Antibody Fv design against a Planctomycetota integrase

The target is an integrase from Planctomycetota, possibly a single domain of it. Its site is mostly helical, combining acidic side chains with an aromatic patch, and is flanked by a strand and a loop.

Target sequence: MKKHEWREKTEDGGVRLVTATRHAGKWALQSRLKSEMEWTKFPTIPLEDLEALREVIWNKYQRSRVPHGHVLEIDQLIERAKN

Starting Fv: VH: QVQLVQSGAEVKKPGSSVKVSCKASGGSLRRLTLGWVRQAPGQGLEWVGSVLRVTDDTNYARKFQGRVTITADKSSNIAYMELTSLRFEDTAVYYCARFGPPQPDSSNPNKRKPNEVWGQGTTVTVSS VL: QSALTQPPSASGSPGQSVTISCTGTYNDVGNGNLVSWYQQHAGKVPKLMIFEVSKRASGVPDRFSGSKSGNTASLTVSGLQAEDEADYYCSSIDSSNGQYVFGGGTKLTVL

This is the structural model for those sequences.
């Protein structure tokens, strides 16, 4: 299982925590506002989160920390999310 | 297409600071890797540093550690590079650049095109 | 962090082929690192020519090719033309610390 984490500022100044995992070729994502206790799971990963994940994965791939196939999988998910 | 437009030329004295801006148009800097590269007169390209906006991870070249800060404003469309304690050897053209994962070509989805864009450069001259 | 090593100059006559080398270490070239090549004409912004070792950027002629063996990447310009006269830089990312690194540059002269 591969785990990828990031945080981003929301427009109102809060912090959104994001965790993406890959298990058995499937990607899952959950997020939580830092001010809250509960994680929200996403049955379908939103396009904006897929694009963020792709940036994270690409940076790791350039440093030999993940295989190229993971980048290709995220590319496919992005294409499906567009139509 | 994201385009990067940088602030104008600066003349600074040794010991002072400079803050160069890089404004994106045609897209957002919010989740992009943004880097800064400089080139002294007659010299090669030199890495200054970057930020991966998704994680806010910064990566400054060792030479600049402690003197450089790369930031972006709240709107996510303007990034800044600030260099402090300026020296004569800091005289250079400073480029901002977007470094991103290659994207499928819309006209040929089996091909990937680079997602890399450079600003026009900002000349910083350090003189007394 | 050290620069990647490039020859300071290279030259060729129109129609010939020229190869520019870019040598680093295991951590910055040899460990599956993605190498890029930039062309810079005098007074101009660097232009990405090759990315991911061997892929041409949009609009780059197929006479530009890239390859890598061990700790050395190579840019080959075949069918040399006058407009190819420029400075060429390689770059990569050191896999141990995430630092971008550039070569020192090669001035290509078309004779």
């Amino acid at each position: 299982m591969k785990k990828h984490e990031w945080r981003e500022k929301t427009e109102d100044g809060g912090v959104r925590l994001v965790t993406a995992t890959r298990h058995a070729g499937k990607w899952a994502l959950q997020s939580r506002l830092k001010s809250e206790m509960e994680w929200t799971k996403f049955p379908t990963i939103p396009l904006e989160d897929l694009e963020a994940l792709r940036e994270v994965i690409w940076n790791k791939y350039q440093r030999s920390r993940v295989p190229h196939g993971h980048v290709l999988e995220i590319d496919q998910l992005i294409e499906r999310a567009k139509n | 297409q994201v385009q990067l437009v940088q602030s104008g030329a600066e003349v600074k004295k040794p010991g002072s600071s400079v803050k160069v801006s890089c404004k994106a148009s045609g897209g957002s800097l919010r989740r992009l890797t943004l880097g800064w590269v400089r080139q002294a007169p007659g010299q090669g390209l030199e890495w200054v540093g970057s930020v991966l906006r998704v994680t806010d991870d910064t990566n400054y070249a060792r030479k600049f550690q402690g003197r450089v800060t790369i930031t972006a404003d709240k709107s996510s469309n303007i990034a800044y590079m600030e260099l402090t304690s300026l020296r004569f050897e800091d005289t250079a053209v400073y480029y901002c650049a977007r470094f991103g994962p290659p994207q499928p070509d819309s006209s040929n989805p089996n091909k990937r095109k680079p997602n890399e864009v450079w600003g026009q450069g900002t000349t910083v001259t350090v003189s007394s | 962090q050290s620069a990647l090593t490039q020859p300071p100059s290279a030259s060729g006559s129109p129609g010939q082929s020229v190869t520019i080398s870019c040598t680093g270490t295991y951590n910055d070239v040899g460990n599956g690192n993605l190498v890029s090549w930039y062309q810079q004409h005098a007074g101009k912004v660097p232009k990405l020519m090759i990315f991911e070792v061997s892929k041409r950027a949009s609009g780059v002629p197929d006479r530009f090719s890239g390859s890598k063996s061990g700790n050395t990447a190579s840019l080959t310009v075949s069918g040399l033309q006058a407009e190819d006269e420029a400075d060429y830089y390689c770059s990569s990312i050191d896999s141990s610390n995430g630092q971008y690194v550039f070569g020192g540059g090669t001035k290509l002269t078309v004779l």

All structures and binding effects described here come from computation, and none has been measured. Binder residues carry H: or L: for the heavy or light chain, while target residues have no prefix. Numbering is sequential along each chain.

At the start, H:Arg31 forms salt bridges with Glu8 and Glu48, H:Arg98 with Glu55, and H:Arg112 with Asp75. CDR-H3 prolines lie against Trp58, and the light chain covers Tyr61 through Ser64. Each mutant is made from, and compared with, the best design so far, called the template.

1. Judged against the template, the L:G32Y mutant's predicted hold on the target is firmer. The CDR-L1 glycine has no steady contact, whereas tyrosine rests against Tyr61 and Ser64 and hydrogen-bonds to the latter. L:Ser95 also gains hydrogen bonds to Ser64. Covering this surface with a hydroxyl-tipped ring probably explains the gain, and the mutant becomes the template.

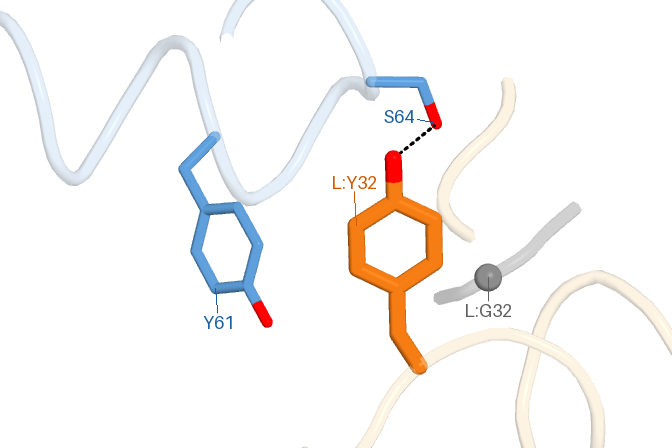
L:G32Y beside Tyr61 and Ser64, with the old side chain gray, the new one orange and target residues blue. Throughout, dashed lines are the polar contacts of just the one model drawn; a bond that most other predictions lack is treated as absent in the text.

2. With H:R31L + L:I93R, the computed affinity falls sharply. In the template, H:Arg31 of CDR-H1 pairs with Glu8 and Glu48, and L:Ile93 of CDR-L3 leans on Gln62. The mutant cannot be placed reliably, so its contacts are unknown. Leucine cannot form those salt bridges, but either mutation could be responsible.

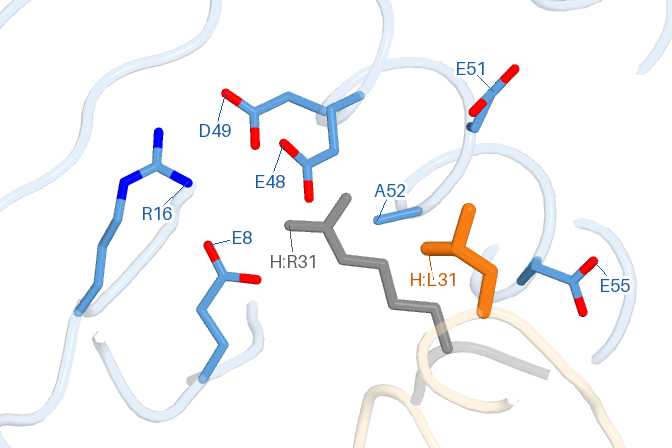
H:R31L with nearby target residues, including Glu8, Arg16, Glu48 and Ala52.

3. H:L52M + H:R112Y is predicted to be detrimental to binding. In CDR-H2, methionine keeps the leucine's contacts with Glu55 and Asn59 but loses Val56. In CDR-H3, tyrosine touches and hydrogen-bonds to Asp75 where arginine forms a salt bridge. The lost nonpolar contact and the lost charge pair are both plausible costs.

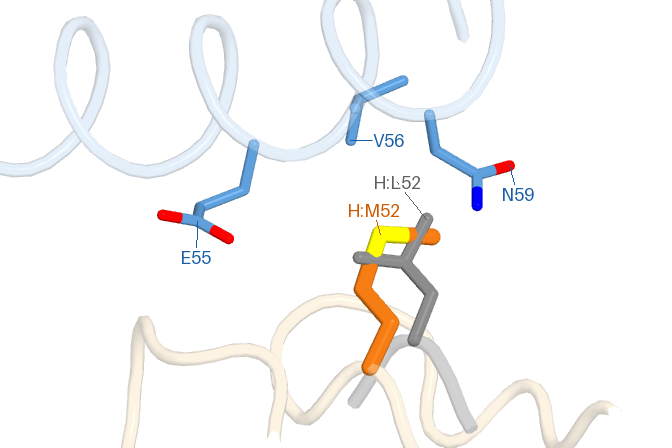
H:L52M beside Glu55, Val56 and Asn59.

4. With H:P102V, the modelled binder grips the target far worse. The CDR-H3 proline lies against Trp58, and the valine mutant yields no trustworthy complex. Since valine is also nonpolar, the proline ring itself probably matters, by fitting the indole or by restraining the loop.

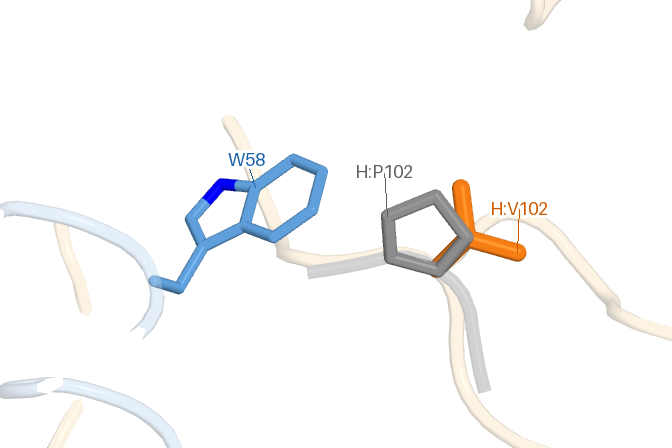
H:P102V beside Trp58.

5. With H:R30Y + L:L34F, the binder is expected to bind more avidly. In CDR-H1, tyrosine lies against Glu8, replacing the arginine's salt bridge. In CDR-L1, phenylalanine keeps the leucine's contacts with Tyr61 and Gln62 but gives up Trp58. Elsewhere, H:Val54 gains a backbone-to-backbone hydrogen bond with Arg7 and H:Thr33 bonds to Asn59, while H:Arg31 leaves the like-charged Arg16 and loses some contact with Glu48. Either ring may improve the fit, and both are carried into the new template.

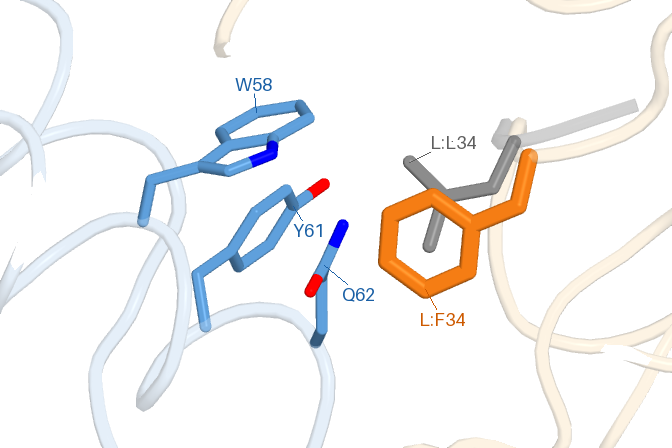
L:L34F beside Trp58, Tyr61 and Gln62.

6. Against the template, the H:L52T mutant's predicted hold is much looser. Leucine sits against Glu55 and Val56, while the shorter threonine instead hydrogen-bonds to Asn59. Neither that bond nor new CDR-H1 contacts with Lys9 and Ala52 compensate, which suggests that this position needs well-fitted nonpolar bulk.

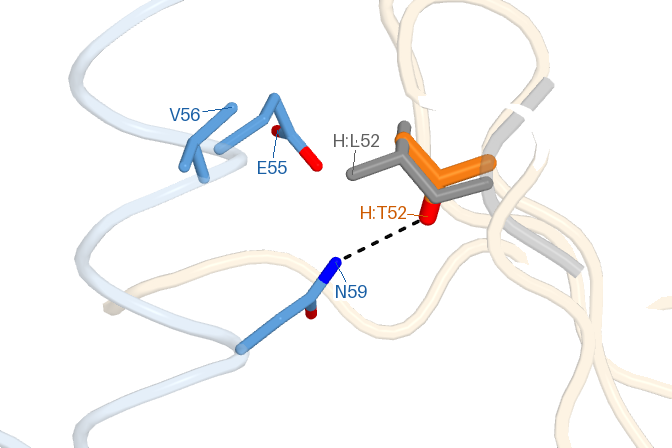
H:L52T beside Glu55, Val56 and Asn59.

7. With H:R112Y + L:F34L, the modelled affinity drops steeply. Tyrosine again trades the Asp75 salt bridge for a hydrogen bond and packing, although it also removes a positive charge near Arg54. The restored light-chain leucine touches Trp58 and Tyr61 rather than Tyr61 and Gln62. Both mutants containing H:R112Y fare poorly, hinting that the charge pair matters, but neither isolates it.

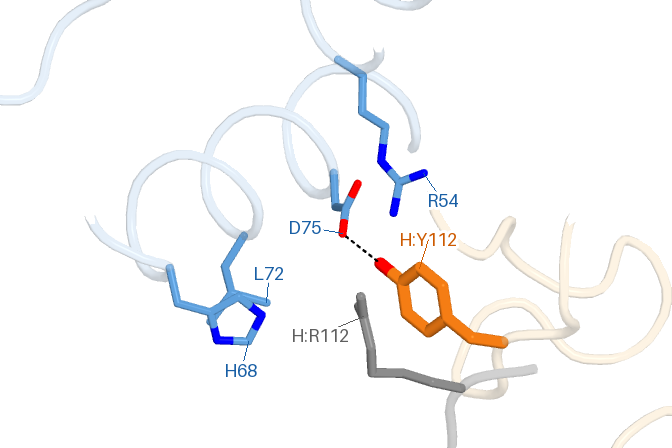
H:R112Y among Arg54, His68, Leu72 and Asp75.

8. H:R31G + L:G98L is predicted to be severely detrimental to binding. Glycine removes the side chain that bridges to Glu8 and Glu48, while leucine adds bulk where CDR-L3 only grazes Gln62 and Arg63. No dependable binding arrangement emerges, so lost charge pairing and crowding both remain conjectures.

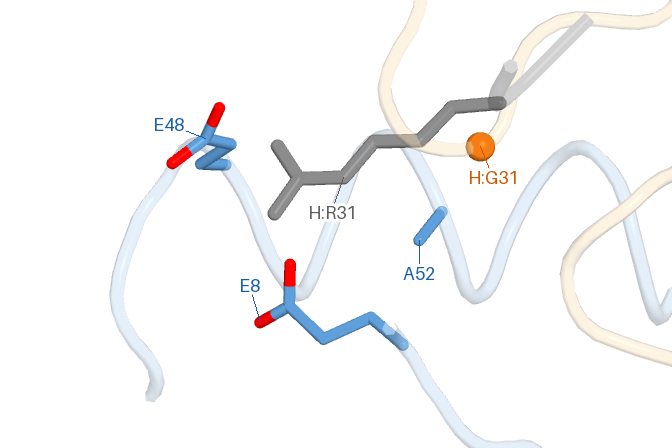
H:R31G beside Glu8, Glu48 and Ala52.

9. With L:S95N, the modelled binder grips the target about the same. The CDR-L3 serine bonds to Ser64 through its own backbone, whereas asparagine bonds to the backbone of Gln62. One polar contact seems to substitute for another, and the template keeps serine.

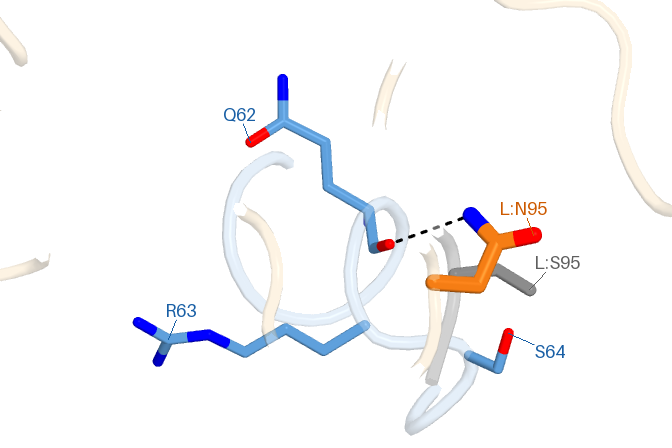
L:S95N beside Gln62, Arg63 and Ser64.

10. With H:V54I + H:N59W, the binder is expected to bind more avidly. Both positions are in CDR-H2. Isoleucine keeps the valine's Trp6 contact and backbone bond to Arg7, and also reaches Ala52. Tryptophan replaces an asparagine with no steady contact and lies against the target's Asn59 and Arg63. CDR-H3 also gains contacts with Arg54 and Glu79. Burying more surface is a likely cause, though each mutation's share is unknown. This mutant becomes the template.

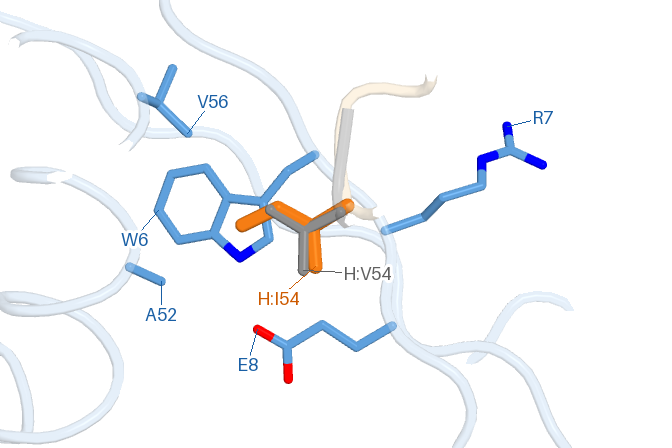
H:V54I among Trp6, Arg7, Glu8, Ala52 and Val56.

11. Compared with the template, H:L52N + H:P102R has a far looser predicted hold. It removes the leucine against Glu55 and Val56, along with the proline that touches Trp58 and bonds through its backbone to Arg54. The new contacts cannot be assigned with confidence, but each position has already been sensitive to a single mutation.

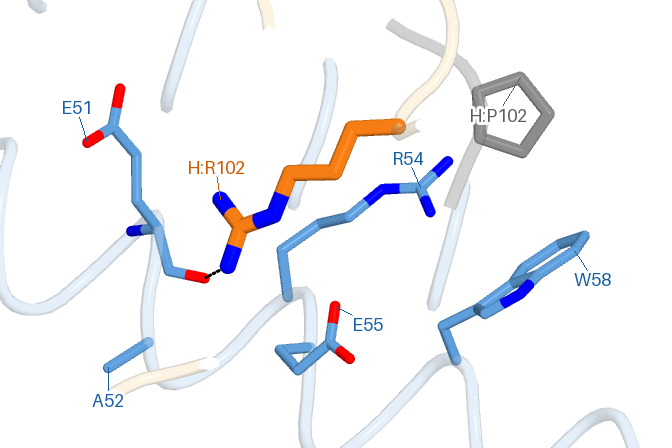
H:P102R among Glu51, Ala52, Arg54, Glu55 and Trp58.

12. With H:T33S + H:W59N, the computed affinity falls. In CDR-H1, serine retains the backbone bond to Glu55 but loses the threonine's side-chain bonds to Glu55 and Asn59. The restored asparagine merely brushes Arg63, giving up the tryptophan's packing. CDR-H3 also loses contacts with Arg54 and Glu79, so the cost may be spread over several places.

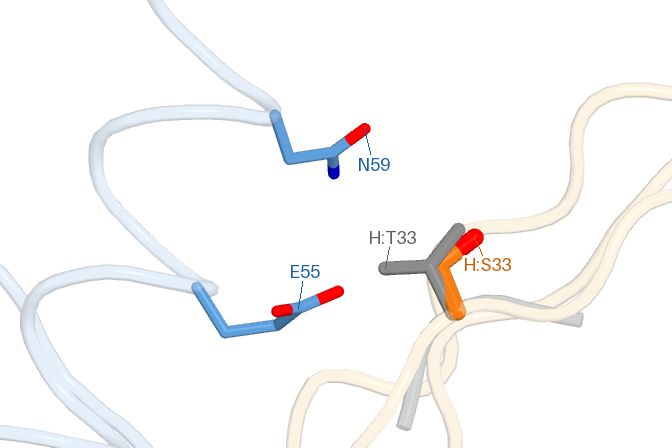
H:T33S beside Glu55 and Asn59.

13. H:D56V + H:G100S is predicted to harm binding. The CDR-H2 aspartate only skims Arg7, the CDR-H3 glycine only skims Glu55 and Trp58, and neither replacement makes a steady contact. These local changes explain little. H:Pro104 loses Arg54 and H:Asp105 loses Glu79, so altered loop shape may contribute.

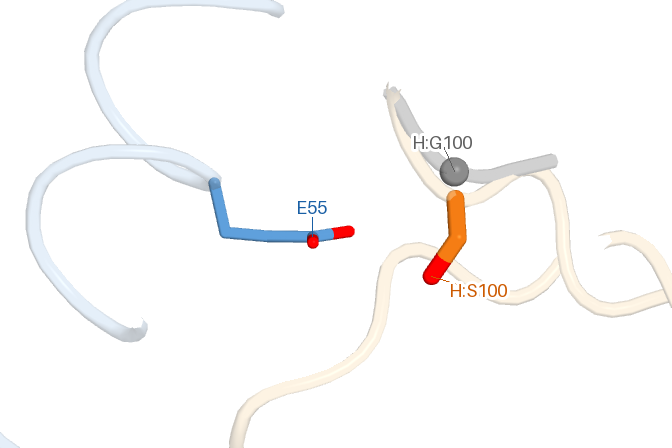
H:G100S beside Glu55.

14. With H:L32Y, the modelled binder grips the target worse. Both leucine and tyrosine make only marginal contact with Glu55 from CDR-H1. However, the salt bridge from H:Arg98 to Glu55 and the backbone bond from H:Pro102 to Arg54 disappear. The larger ring may displace its neighbours, at a cost that a new salt bridge from H:Arg112 to Glu79 does not offset.

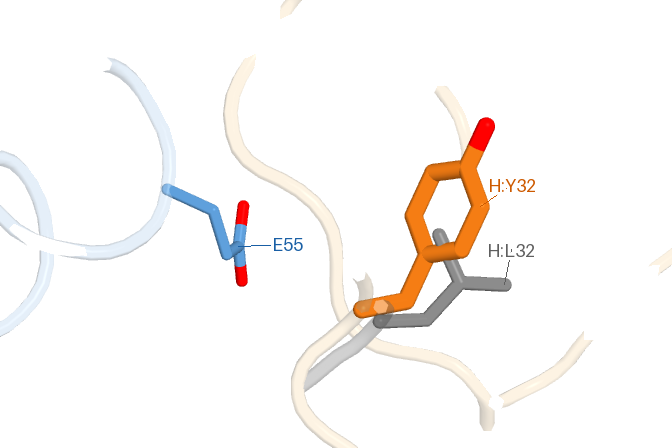
H:L32Y beside Glu55.

15. With H:L52W + H:R98L, the binder is expected to bind far less avidly. Both template residues engage Glu55, the leucine by packing and the CDR-H3 arginine by a salt bridge. No reliable complex is obtained. Tryptophan may be too large for the space, and leucine cannot supply the missing charge.

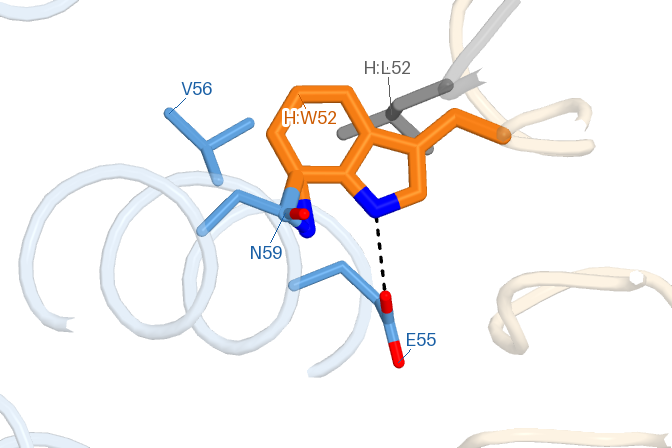
H:L52W beside Glu55, Val56 and Asn59.

The best design overall is mutant 10, which carries H:R30Y + H:V54I + H:N59W + L:G32Y + L:L34F and is predicted to bind far better than the starting Fv.

Final Fv: VH: QVQLVQSGAEVKKPGSSVKVSCKASGGSLYRLTLGWVRQAPGQGLEWVGSVLRITDDTWYARKFQGRVTITADKSSNIAYMELTSLRFEDTAVYYCARFGPPQPDSSNPNKRKPNEVWGQGTTVTVSS VL: QSALTQPPSASGSPGQSVTISCTGTYNDVGNYNFVSWYQQHAGKVPKLMIFEVSKRASGVPDRFSGSKSGNTASLTVSGLQAEDEADYYCSSIDSSNGQYVFGGGTKLTVL

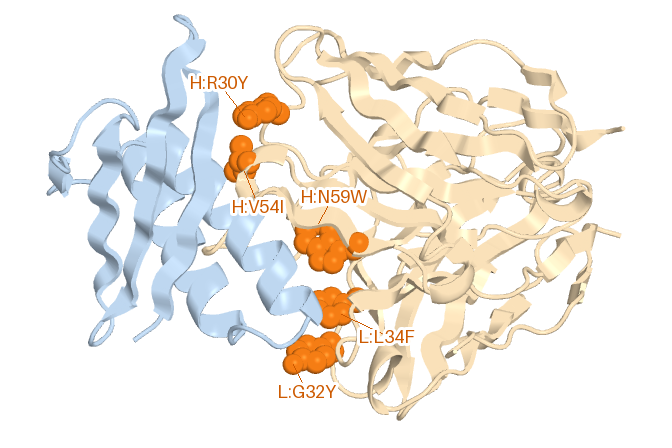
The final complex, with the target pale blue, the binder pale orange and side chains that differ from the start as orange spheres.

The predictions favor a binder that meets the target's acidic residues with arginines: H:Arg31 at Glu8, H:Arg98 at Glu55 and H:Arg112 at Asp75. Hydrogen bonds from H:Thr33 to Glu55 and Asn59 also appear worth keeping, though the evidence for all four positions comes from paired mutations. Single mutations give clearer support to H:Leu52, a medium-sized nonpolar side chain against Glu55 and Val56, and to the rigid ring of H:Pro102 against Trp58.

Around this core, the predictions favor larger aromatic or aliphatic side chains where there is target surface to cover. L:Tyr32 at Tyr61 and Ser64 helps on its own. H:Tyr30 at Glu8 and L:Phe34 at Tyr61 and Gln62 are supported as a pair, as are H:Ile54 at Trp6 and Ala52 and H:Trp59 at Asn59 and Arg63. L:Ser95 tolerates asparagine. The predictions argue against removing those three arginines, trading core packing for a hydrogen bond, replacing H:Pro102, or putting a bulky ring in place of H:Leu32, which hardly meets the target.